# Designing an antibody Fv against an Imm3 family immunity protein

The target is an Imm3 family immunity protein from Paenibacillus macerans: MWYYDEMTNEVNRYYSSISSDSETKDAIAKVVLDRFKRDCRNTKSEKIVVYTTLAERLLNDSLTESIEYQNIKNTLKEFNVDEVGEQLSNDEKQKLQLRIRRVLNHLSDDTH

The starting Fv, with heavy (HC) and light (LC) chains each numbered sequentially: VH: EVQLQQSGPELVKPGASVKVSCKASGYLFNVGKIYWVKQNHGESLEWIAYIKVANGKTFYNQKFQGKATVTLDKSSSTAFMHLNSLTSEDSAVYYCARQQNGFIFWGQGTLVTVSA VL: QAVVTQESALTTSPGETVTLTCRSSTGSVADEALANWVQEKPDHLFSGLIGVFLDRVPGVPARFSGSLTGDKAVLTITGAQTEDEAIYFCALQYKRHVVFGGGTKLTVL

Computed backbone of the complex, before any changes:
């Protein structure tokens, strides 16, 4: 059972553990994605929350060169909030849209 | 637990240089950002620069361009800020702060006093 | 470059809800920057409160919350306590630079 805040917190906790222990920075995005693919039922709402949360952290840490990050960014760029229907509340949809817009505008980091 | 330990206070003459260190402990020093901040005598805060730990890329406040140089030594988990050509206007407390996973953790500050 | 504006001082009482605001001179905070909040206590003791993703730093009491409301960042203290008397800074992280607000001195009487 996935809740918006709990999903966001779980992604952040797992990202923190992997980024703290990993000698290979380039694998962080893949390892985190693989973890949540196995644990999720892959609903659109779960996928978008995981992607948004991971993109925020990767962007903030300047880990934006991986194919996984680029695929996440492209998915977020094409996302329409109507696709999740009633899986998220209106407040959660508004928060998610803001988070996606901020990722796409690169507000936390500058790209090369 | 994340801890940032800064080097001790500096008393220097005008025209001198100082190098402030900021040592990180309690985690792997491989991602995140290190910020440097000046606290003026009026208690206002000025951002000086930050350095991205993952790739070493730096960004400076234009006001401190040429005054400050920030660097990173991953092998010792230490960030450095070098201030050159010091004047009395550079007398302040200088902080490092680490941003990781969106959270910011502050060092204890380094007092720099420039006195003739 | 933006000027970041905060209330210079606020007074509240134990148990009251108080809000501190943080504005950018160049536009809406939500569109321009990532805001975070920092507490300064006596002898220049700085502690992060609210991170750039609006989460509480681990160990920060639940009465502290950060939000984006209208065009500004907001720190809310729900049920203020006497130990919350401090100076509160917001910092706005733009793409290539960071700007601190002037700080809000909160008095709890």
């Amino acid at each position: 059972m996935w809740y918006y805040d709990e999903m966001t917190n779980e992604v952040n906790r797992y990202y923190s553990s992997i980024s703290s222990d990993s000698e290979t920075k380039d694998a962080i995005a893949k390892v985190v994605l693989d973890r949540f693919k196995r644990d999720c039922r892959n609903t659109k709402s779960e996928k978008i929350v995981v992607y948004t949360t991971l993109a925020e952290r990767l962007l903030n840490d300047s880990l934006t060169e991986s194919i996984e990050y680029q695929n996440i960014k492209n998915t977020l760029k094409e996302f329409n909030v109507d696709e999740v229907g009633e899986q998220l509340s209106n407040d959660e949809k508004q928060k998610l849209q803001l988070r996606i817009r901020r990722v796409l505008n690169h507000l936390s980091d500058d790209t090369h | 637990e994340v801890q940032l330990q800064q080097s001790g206070p500096e008393l220097v003459k005008p025209g001198a240089s100082v190098k402030v260190s900021c040592k990180a402990s309690g985690y792997l020093f491989n991602v995140g950002k290190i910020y440097w901040v000046k606290q003026n005598h009026g208690e206002s805060l000025e951002w000086i620069a930050y350095i991205k730990v993952a790739n070493g890329k730096t960004f400076y406040n234009q006001k401190f361009q040429g005054k400050a140089t920030v660097t990173l030594d991953k092998s010792s988990s230490t960030a450095f800020m070098h201030l050159n050509s010091l004047t009395s206007e550079d007398s302040a407390v200088y902080y490092c702060a680490r941003q990781q996973n969106g959270f910011i953790f502050w060092g204890q500050g380094t007092l720099v006093t420039v006195s003739a | 470059q933006a000027v970041v504006t905060q209330e210079s001082a606020l007074t509240t009482s134990p148990g009251e809800t108080v809000t501190l605001t943080c504005r950018s001179s160049t536009g809406s905070v939500a569109d321009e920057a990532l805001a975070n909040w920092v507490q300064e206590k006596p002898d220049h003791l700085f502690s992060g409160l609210i991170g750039v993703f609006l989460d509480r730093v681990p160990g920060v009491p639940a009465r502290f919350s950060g939000s984006l409301t209208g065009d500004k960042a907001v720190l809310t203290i729900t049920g203020a306590q006497t130990e919350d008397e401090a100076i509160y800074f917001c910092a706005l992280q733009y793409k290539r630079h960071v700007v601190f607000g002037g700080g809000t001195k909160l008095t709890v009487l």

Every structure and binding outcome here comes from prediction, and none has been measured.

## LC CDR1 and HC CDR2

The first variant pairs LC D31E with LC L34Y, and the calculation favors it over the start. LC Glu31 keeps the salt bridge to target Arg101, and its longer side chain also rests against Leu98. LC Leu34 touched target Leu107, whereas the tyrosine lies against Leu59, Arg102 and His106. The broad ring plausibly covers this mixed surface better, though the two edits share the credit. This variant becomes the current lead.

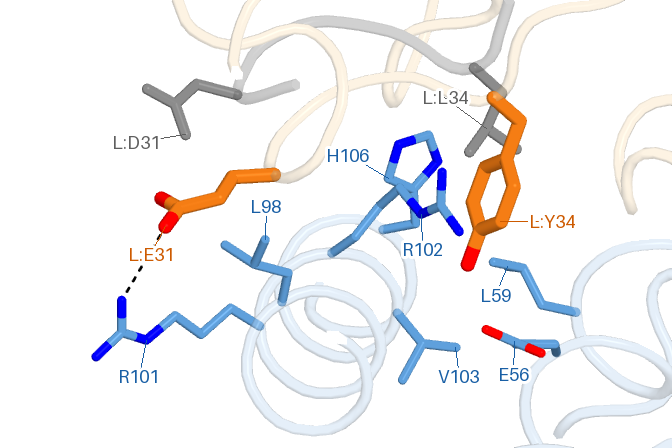
LC L34Y and D31E near target Leu59, Leu98, Arg101, Arg102 and His106, with old side chains gray, new ones orange and target residues blue. In every panel, a dashed line is a polar contact in that particular model; the discussion ignores those that don't recur across predictions.

HC K52E, a charge reversal in CDR2, is favored over the current lead and carried forward. The lysine's original salt bridge to target Asp109 is already absent in the lead, and lysine and glutamate both simply sit against Ser62. The contacts do not explain the gain.

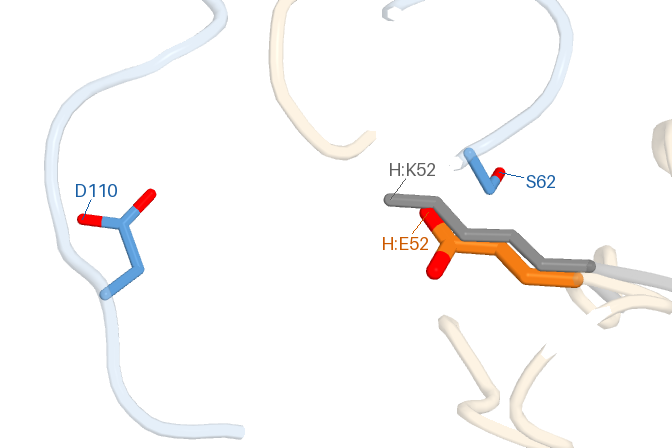
HC K52E with target Ser62 and Asp110.

With LC Y34K, the calculation turns strongly against the design. The lysine hydrogen-bonds to target Asn60 but gives up the ring's contacts with Leu59, Arg102 and His106, and the salt bridge from LC Asp55 to target Arg57 also goes. A slender, charged side chain appears to be a poor substitute for an aromatic face, so the tyrosine stays.

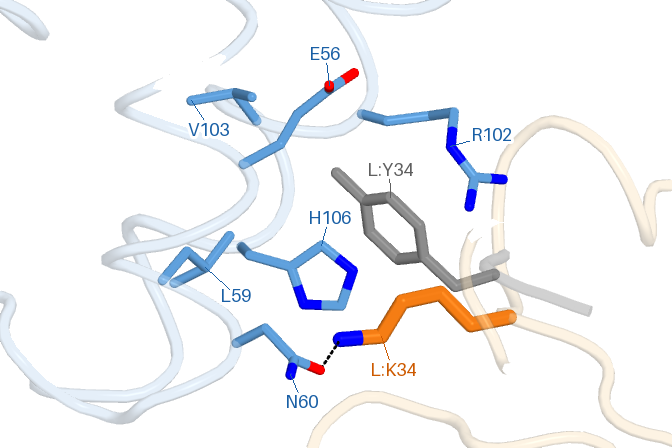
LC Y34K among target Leu59, Asn60, Arg102 and His106.

## The CDR3 loops and their neighbors

Combining HC G32N, HC N101Y and LC D55T is neither favored nor disfavored. HC Asn101 hydrogen-bonded to target Ser19 and, through its backbone, to Arg57 and Asp61. The tyrosine instead bonds to the Ser20 backbone and leans on Ser20 and Asp61. HC Asn32 makes no lasting contact where glycine grazed the target, and LC Thr55 drops the Arg57 salt bridge. Gains and losses may cancel, and none of these edits is kept.

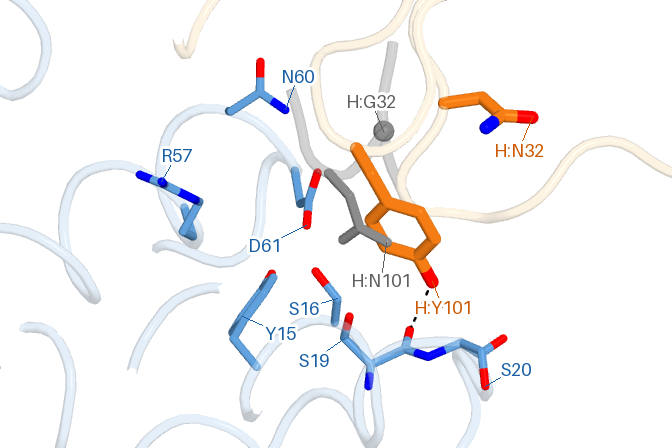
HC N101Y and G32N near target Ser19, Ser20, Arg57, Asn60 and Asp61.

LC R96K makes no appreciable difference to the calculation. Both side chains lie against target Asp110, and the lysine adds a salt bridge to it. An ion pair on a loop near the target's C-terminus may be too exposed to count for much. The current lead keeps arginine.

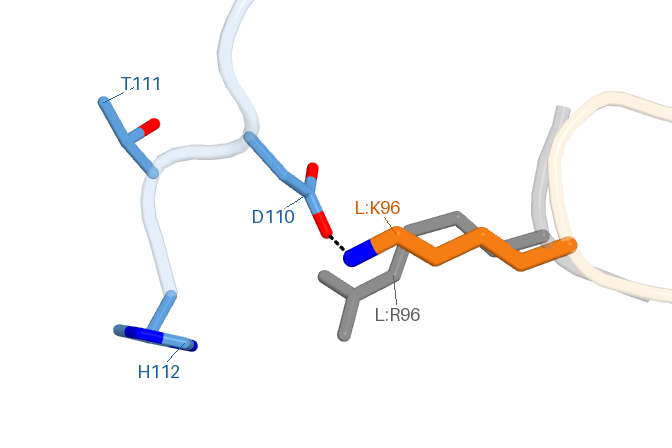
LC R96K beside target Asp110, Thr111 and His112.

## Around target Glu56 to Asp61

LC F53K is strongly disfavored. The phenylalanine in CDR2 lies across target Glu56, Arg57 and Asn60, but with lysine the complex cannot be placed with confidence, so there are no new contacts to interpret. A positive charge beside Arg57 is one possible cause. The edit is dropped.

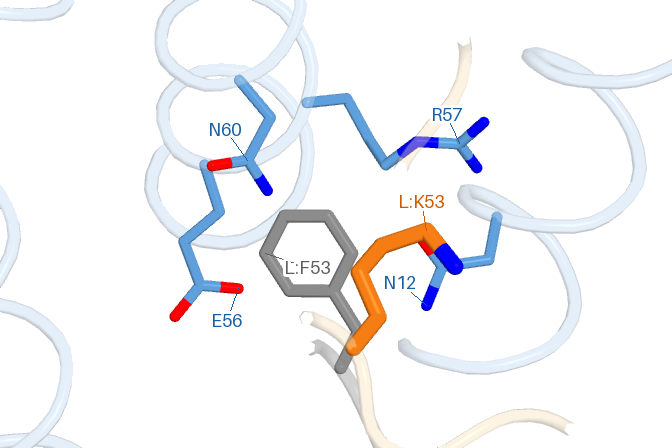
LC F53K with target Asn12, Glu56, Arg57 and Asn60.

The calculation is indifferent to LC F53M. Methionine still covers target Glu56 and Arg57, though it loses Asn60. Nearby, HC Gln99 trades packing against Asn60 for a hydrogen bond to its backbone, and LC Tyr34 reaches Glu56. The position evidently accepts an uncharged side chain without a ring, but the current lead is unchanged.

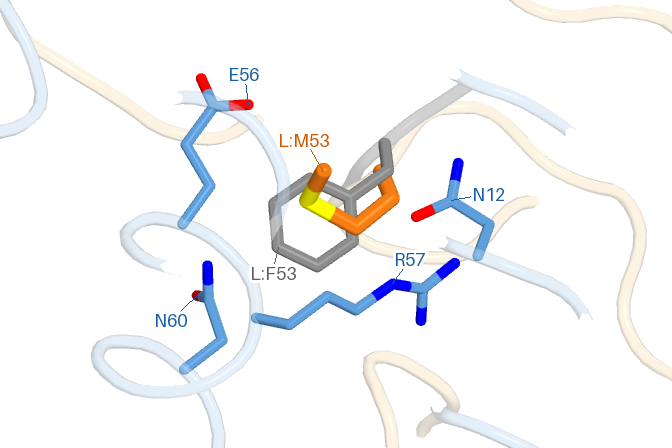
LC F53M with target Asn12, Glu56, Arg57 and Asn60.

HC N101F together with LC A33G is disfavored by a wide margin. HC Phe101 keeps the backbone bond to target Asp61, loses the one to Arg57, and can only lean on Ser19 where asparagine hydrogen-bonded. LC Gly33 loses the backbone bond to target Arg102, and neighboring LC Glu32 loses its bond to His106, perhaps because glycine loosens the loop. Either edit could be responsible, and both are discarded.

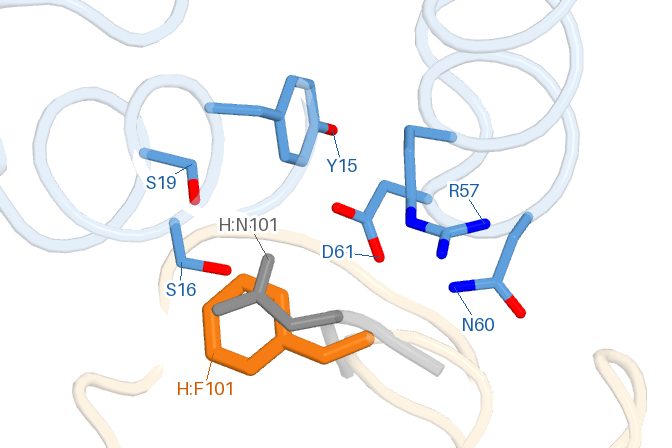
HC N101F near target Ser19, Arg57, Asn60 and Asp61.

Restoring the original leucine with LC Y34L is also heavily disfavored. Leucine only brushes target Arg102 and His106 and no longer reaches Leu59, while hydrogen bonds from LC Glu32 to His106 and LC Lys95 to Ser108 disappear. This reversion isolates the tyrosine's value in the current lead. Since both lysine and leucine fall short, the site seems to need the ring's breadth, beyond length or hydrophobicity alone.

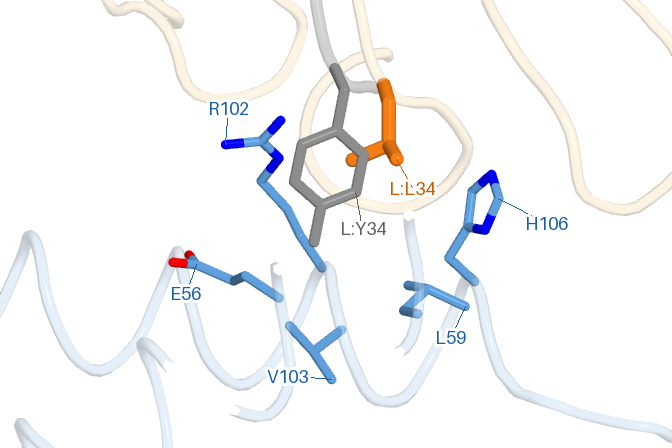
LC Y34L among target Glu56, Leu59, Arg102, Val103 and His106.

## Across both chains

A variant carrying HC L28F, LC E32D and LC D55S comes out level with the current lead. HC Phe28 loses the leucine's contact with target Ser22. LC Asp32 preserves the bond to His106, as expected for an interaction made by the backbone. LC Ser55 gives up the Arg57 salt bridge, again without a net penalty, which suggests that the bridge is dispensable. These edits are not retained.

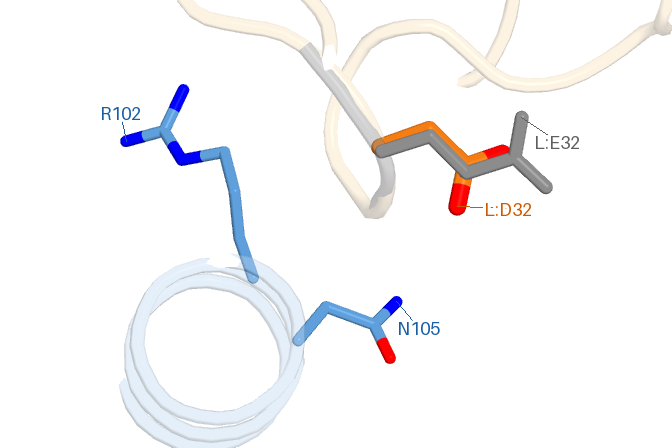
LC E32D near target Arg102 and Asn105.

Next come HC G102L, LC A30L and LC K95I, which the calculation strongly disfavors. The new leucines settle against the target, HC Leu102 on Arg57 and LC Leu30 on Leu98. LC Ile95 touches target His106 and Asp109 but lacks the lysine's hydrogen bond to Ser108 and salt bridge to Asp110. HC Asn101 and LC Asp55 also lose their bonds to Arg57. Added packing seems not to repay the lost polar contacts, though no single edit can be blamed. The current lead stands.

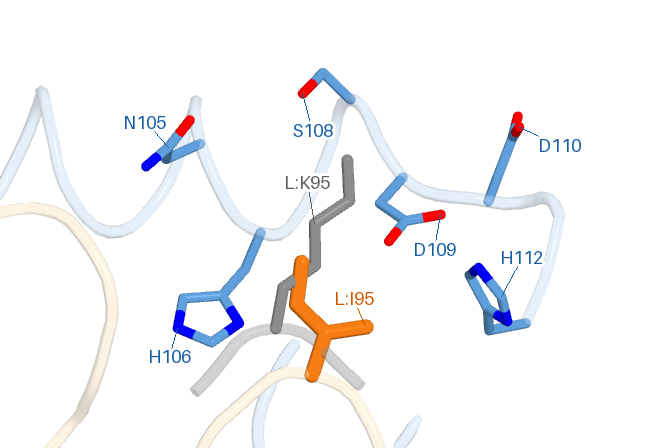
LC K95I with target His106, Ser108, Asp109 and Asp110.

HC T58N, LC F53G and LC Y94F together leave the outcome essentially unchanged, and are set aside. HC position 58 has no stable target contact either way, and LC position 94 still only skims His106. LC Gly53 gives up all the ring's contacts, while LC Tyr34 reaches target Glu56 and HC Gln99 bonds to the Asn60 backbone, as they did with methionine. The earlier lysine penalty therefore probably reflects what lysine introduces more than the loss of phenylalanine.

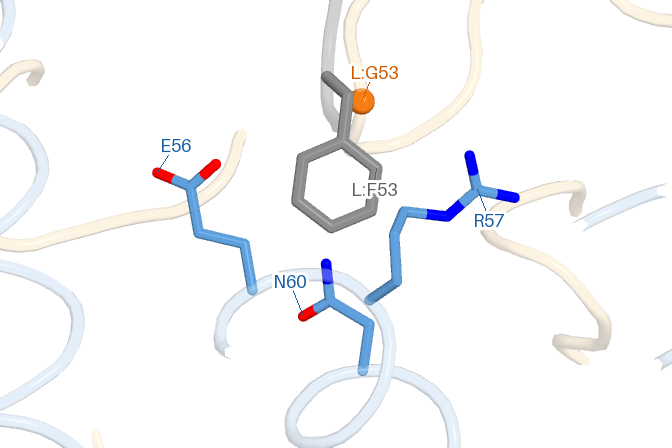
LC F53G beside target Glu56, Arg57 and Asn60.

The calculation favors the combination of HC Y27W, HC V31I and LC D55Y, which becomes the current lead. HC Ile31 retains valine's contacts with target Lys25, Asp61 and Leu63 and extends to Ser19. Its neighbors HC Asn30 and Gly32 gain hydrogen bonds to the backbones of target Ser22 and Asp61. LC Tyr55 exchanges the Arg57 salt bridge for a hydrogen bond to Asn9 and packing against Asn12. HC Trp27, like the tyrosine before it, has no steady hold on the target. The extra reach of Ile31 and Tyr55 is a plausible explanation, but neither is tested alone.

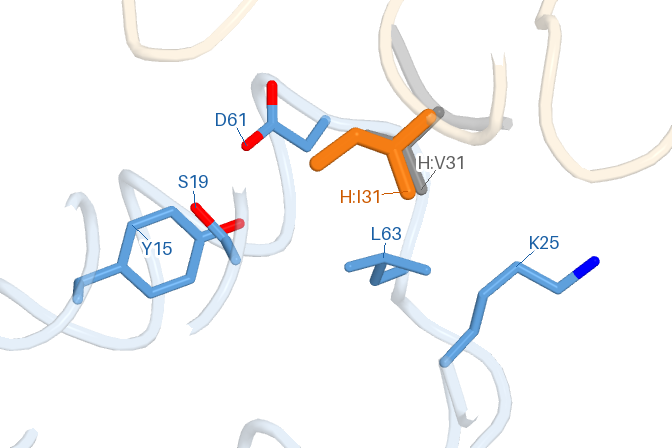
HC V31I among target Tyr15, Ser19, Lys25, Asp61 and Leu63.

## LC CDR3 and HC CDR1

On its own, LC Y94F is neither favored nor disfavored against the current lead. Either ring makes only glancing contact with target His106, so the hydroxyl seems to contribute little. Tyrosine is retained.

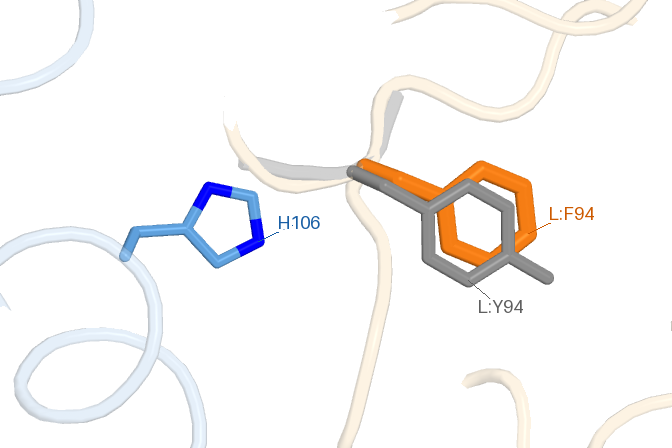
LC Y94F next to target His106.

HC N30T has no clear effect on the calculation. Threonine loses the asparagine's hydrogen bond to the backbone of target Ser22 and only lightly touches Ser22 and Lys25. That bond appears to be optional, and the edit is not adopted.

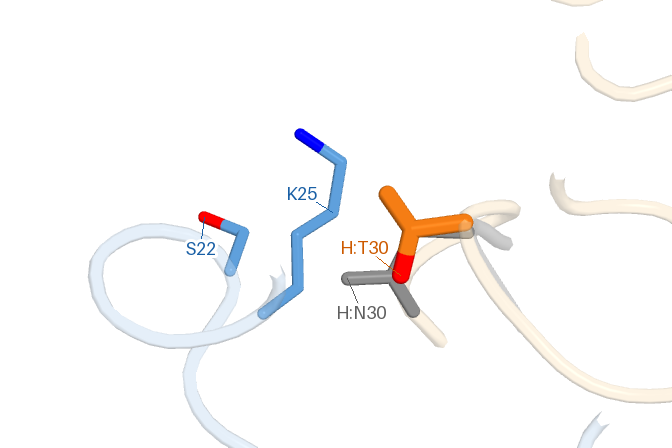
HC N30T with target Ser22 and Lys25.

Pairing HC L28S with HC N30T likewise matches the current lead, which stays in place. HC Leu28 only grazed target Ser20 and Asp21, and serine is just as loosely engaged with Ser20 and Ser22. The threonine again forgoes the Ser22 bond. This edge of the loop seems tolerant of substitution.

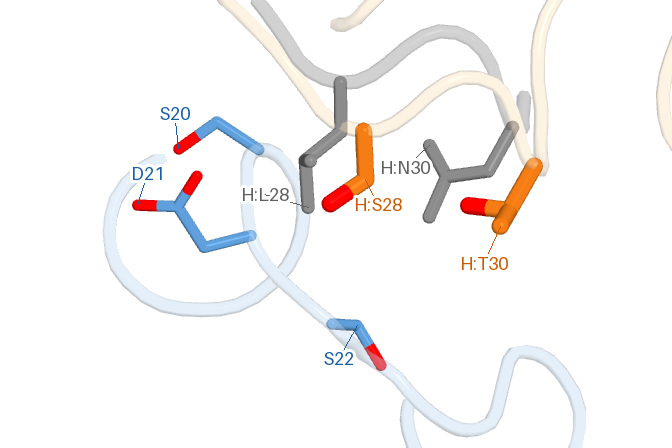
HC L28S and N30T near target Ser20, Asp21 and Ser22.

## What the target wants from a binder

The best design overall carries HC Y27W, V31I and K52E with LC D31E, L34Y and D55Y. The calculation strongly favors it over the start and models its interface with confidence.

Its sequence is: VH: EVQLQQSGPELVKPGASVKVSCKASGWLFNIGKIYWVKQNHGESLEWIAYIEVANGKTFYNQKFQGKATVTLDKSSSTAFMHLNSLTSEDSAVYYCARQQNGFIFWGQGTLVTVSA VL: QAVVTQESALTTSPGETVTLTCRSSTGSVAEEAYANWVQEKPDHLFSGLIGVFLYRVPGVPARFSGSLTGDKAVLTITGAQTEDEAIYFCALQYKRHVVFGGGTKLTVL

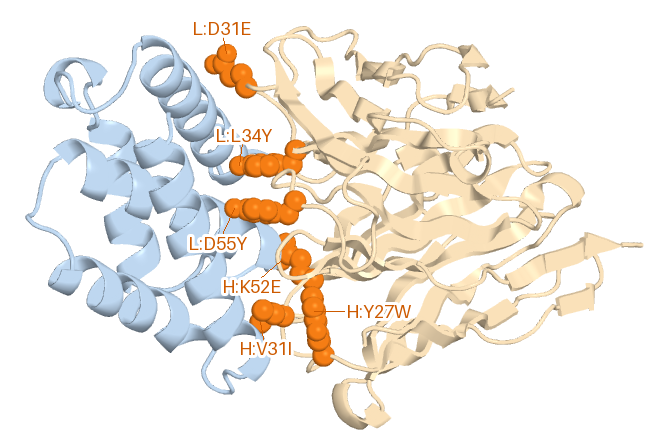
The final complex, with the target pale blue, the binder pale orange and side chains that differ from the start as orange spheres.

The predictions most clearly favor tyrosine at LC 34, spanning target Leu59, Arg102 and His106. Around it, the preferred design has LC Glu31 against target Leu98 and Arg101, and backbone bonds from LC Glu32 and Ala33 to His106 and Arg102. Glutamate is favored over lysine at HC 52, for reasons the contacts leave open. A branched hydrophobic isoleucine at HC 31 and a tyrosine at LC 55, reaching target Asn9 and Asn12, are favored as part of a group. Polar HC Gln99 and Asn101 hold target Asn60, Ser19 and Asp61, while LC Lys95 meets His106 and Ser108.

The predictions argue against lysine or leucine at LC 34 and against lysine at LC 53, which otherwise tolerates uncharged replacements. They also disfavor HC Phe101 combined with LC Gly33, and the joint introduction of hydrophobic side chains at HC 102, LC 30 and LC 95. The substitutions tried at HC 28 and 30 and at LC 94 and 96 make little predicted difference.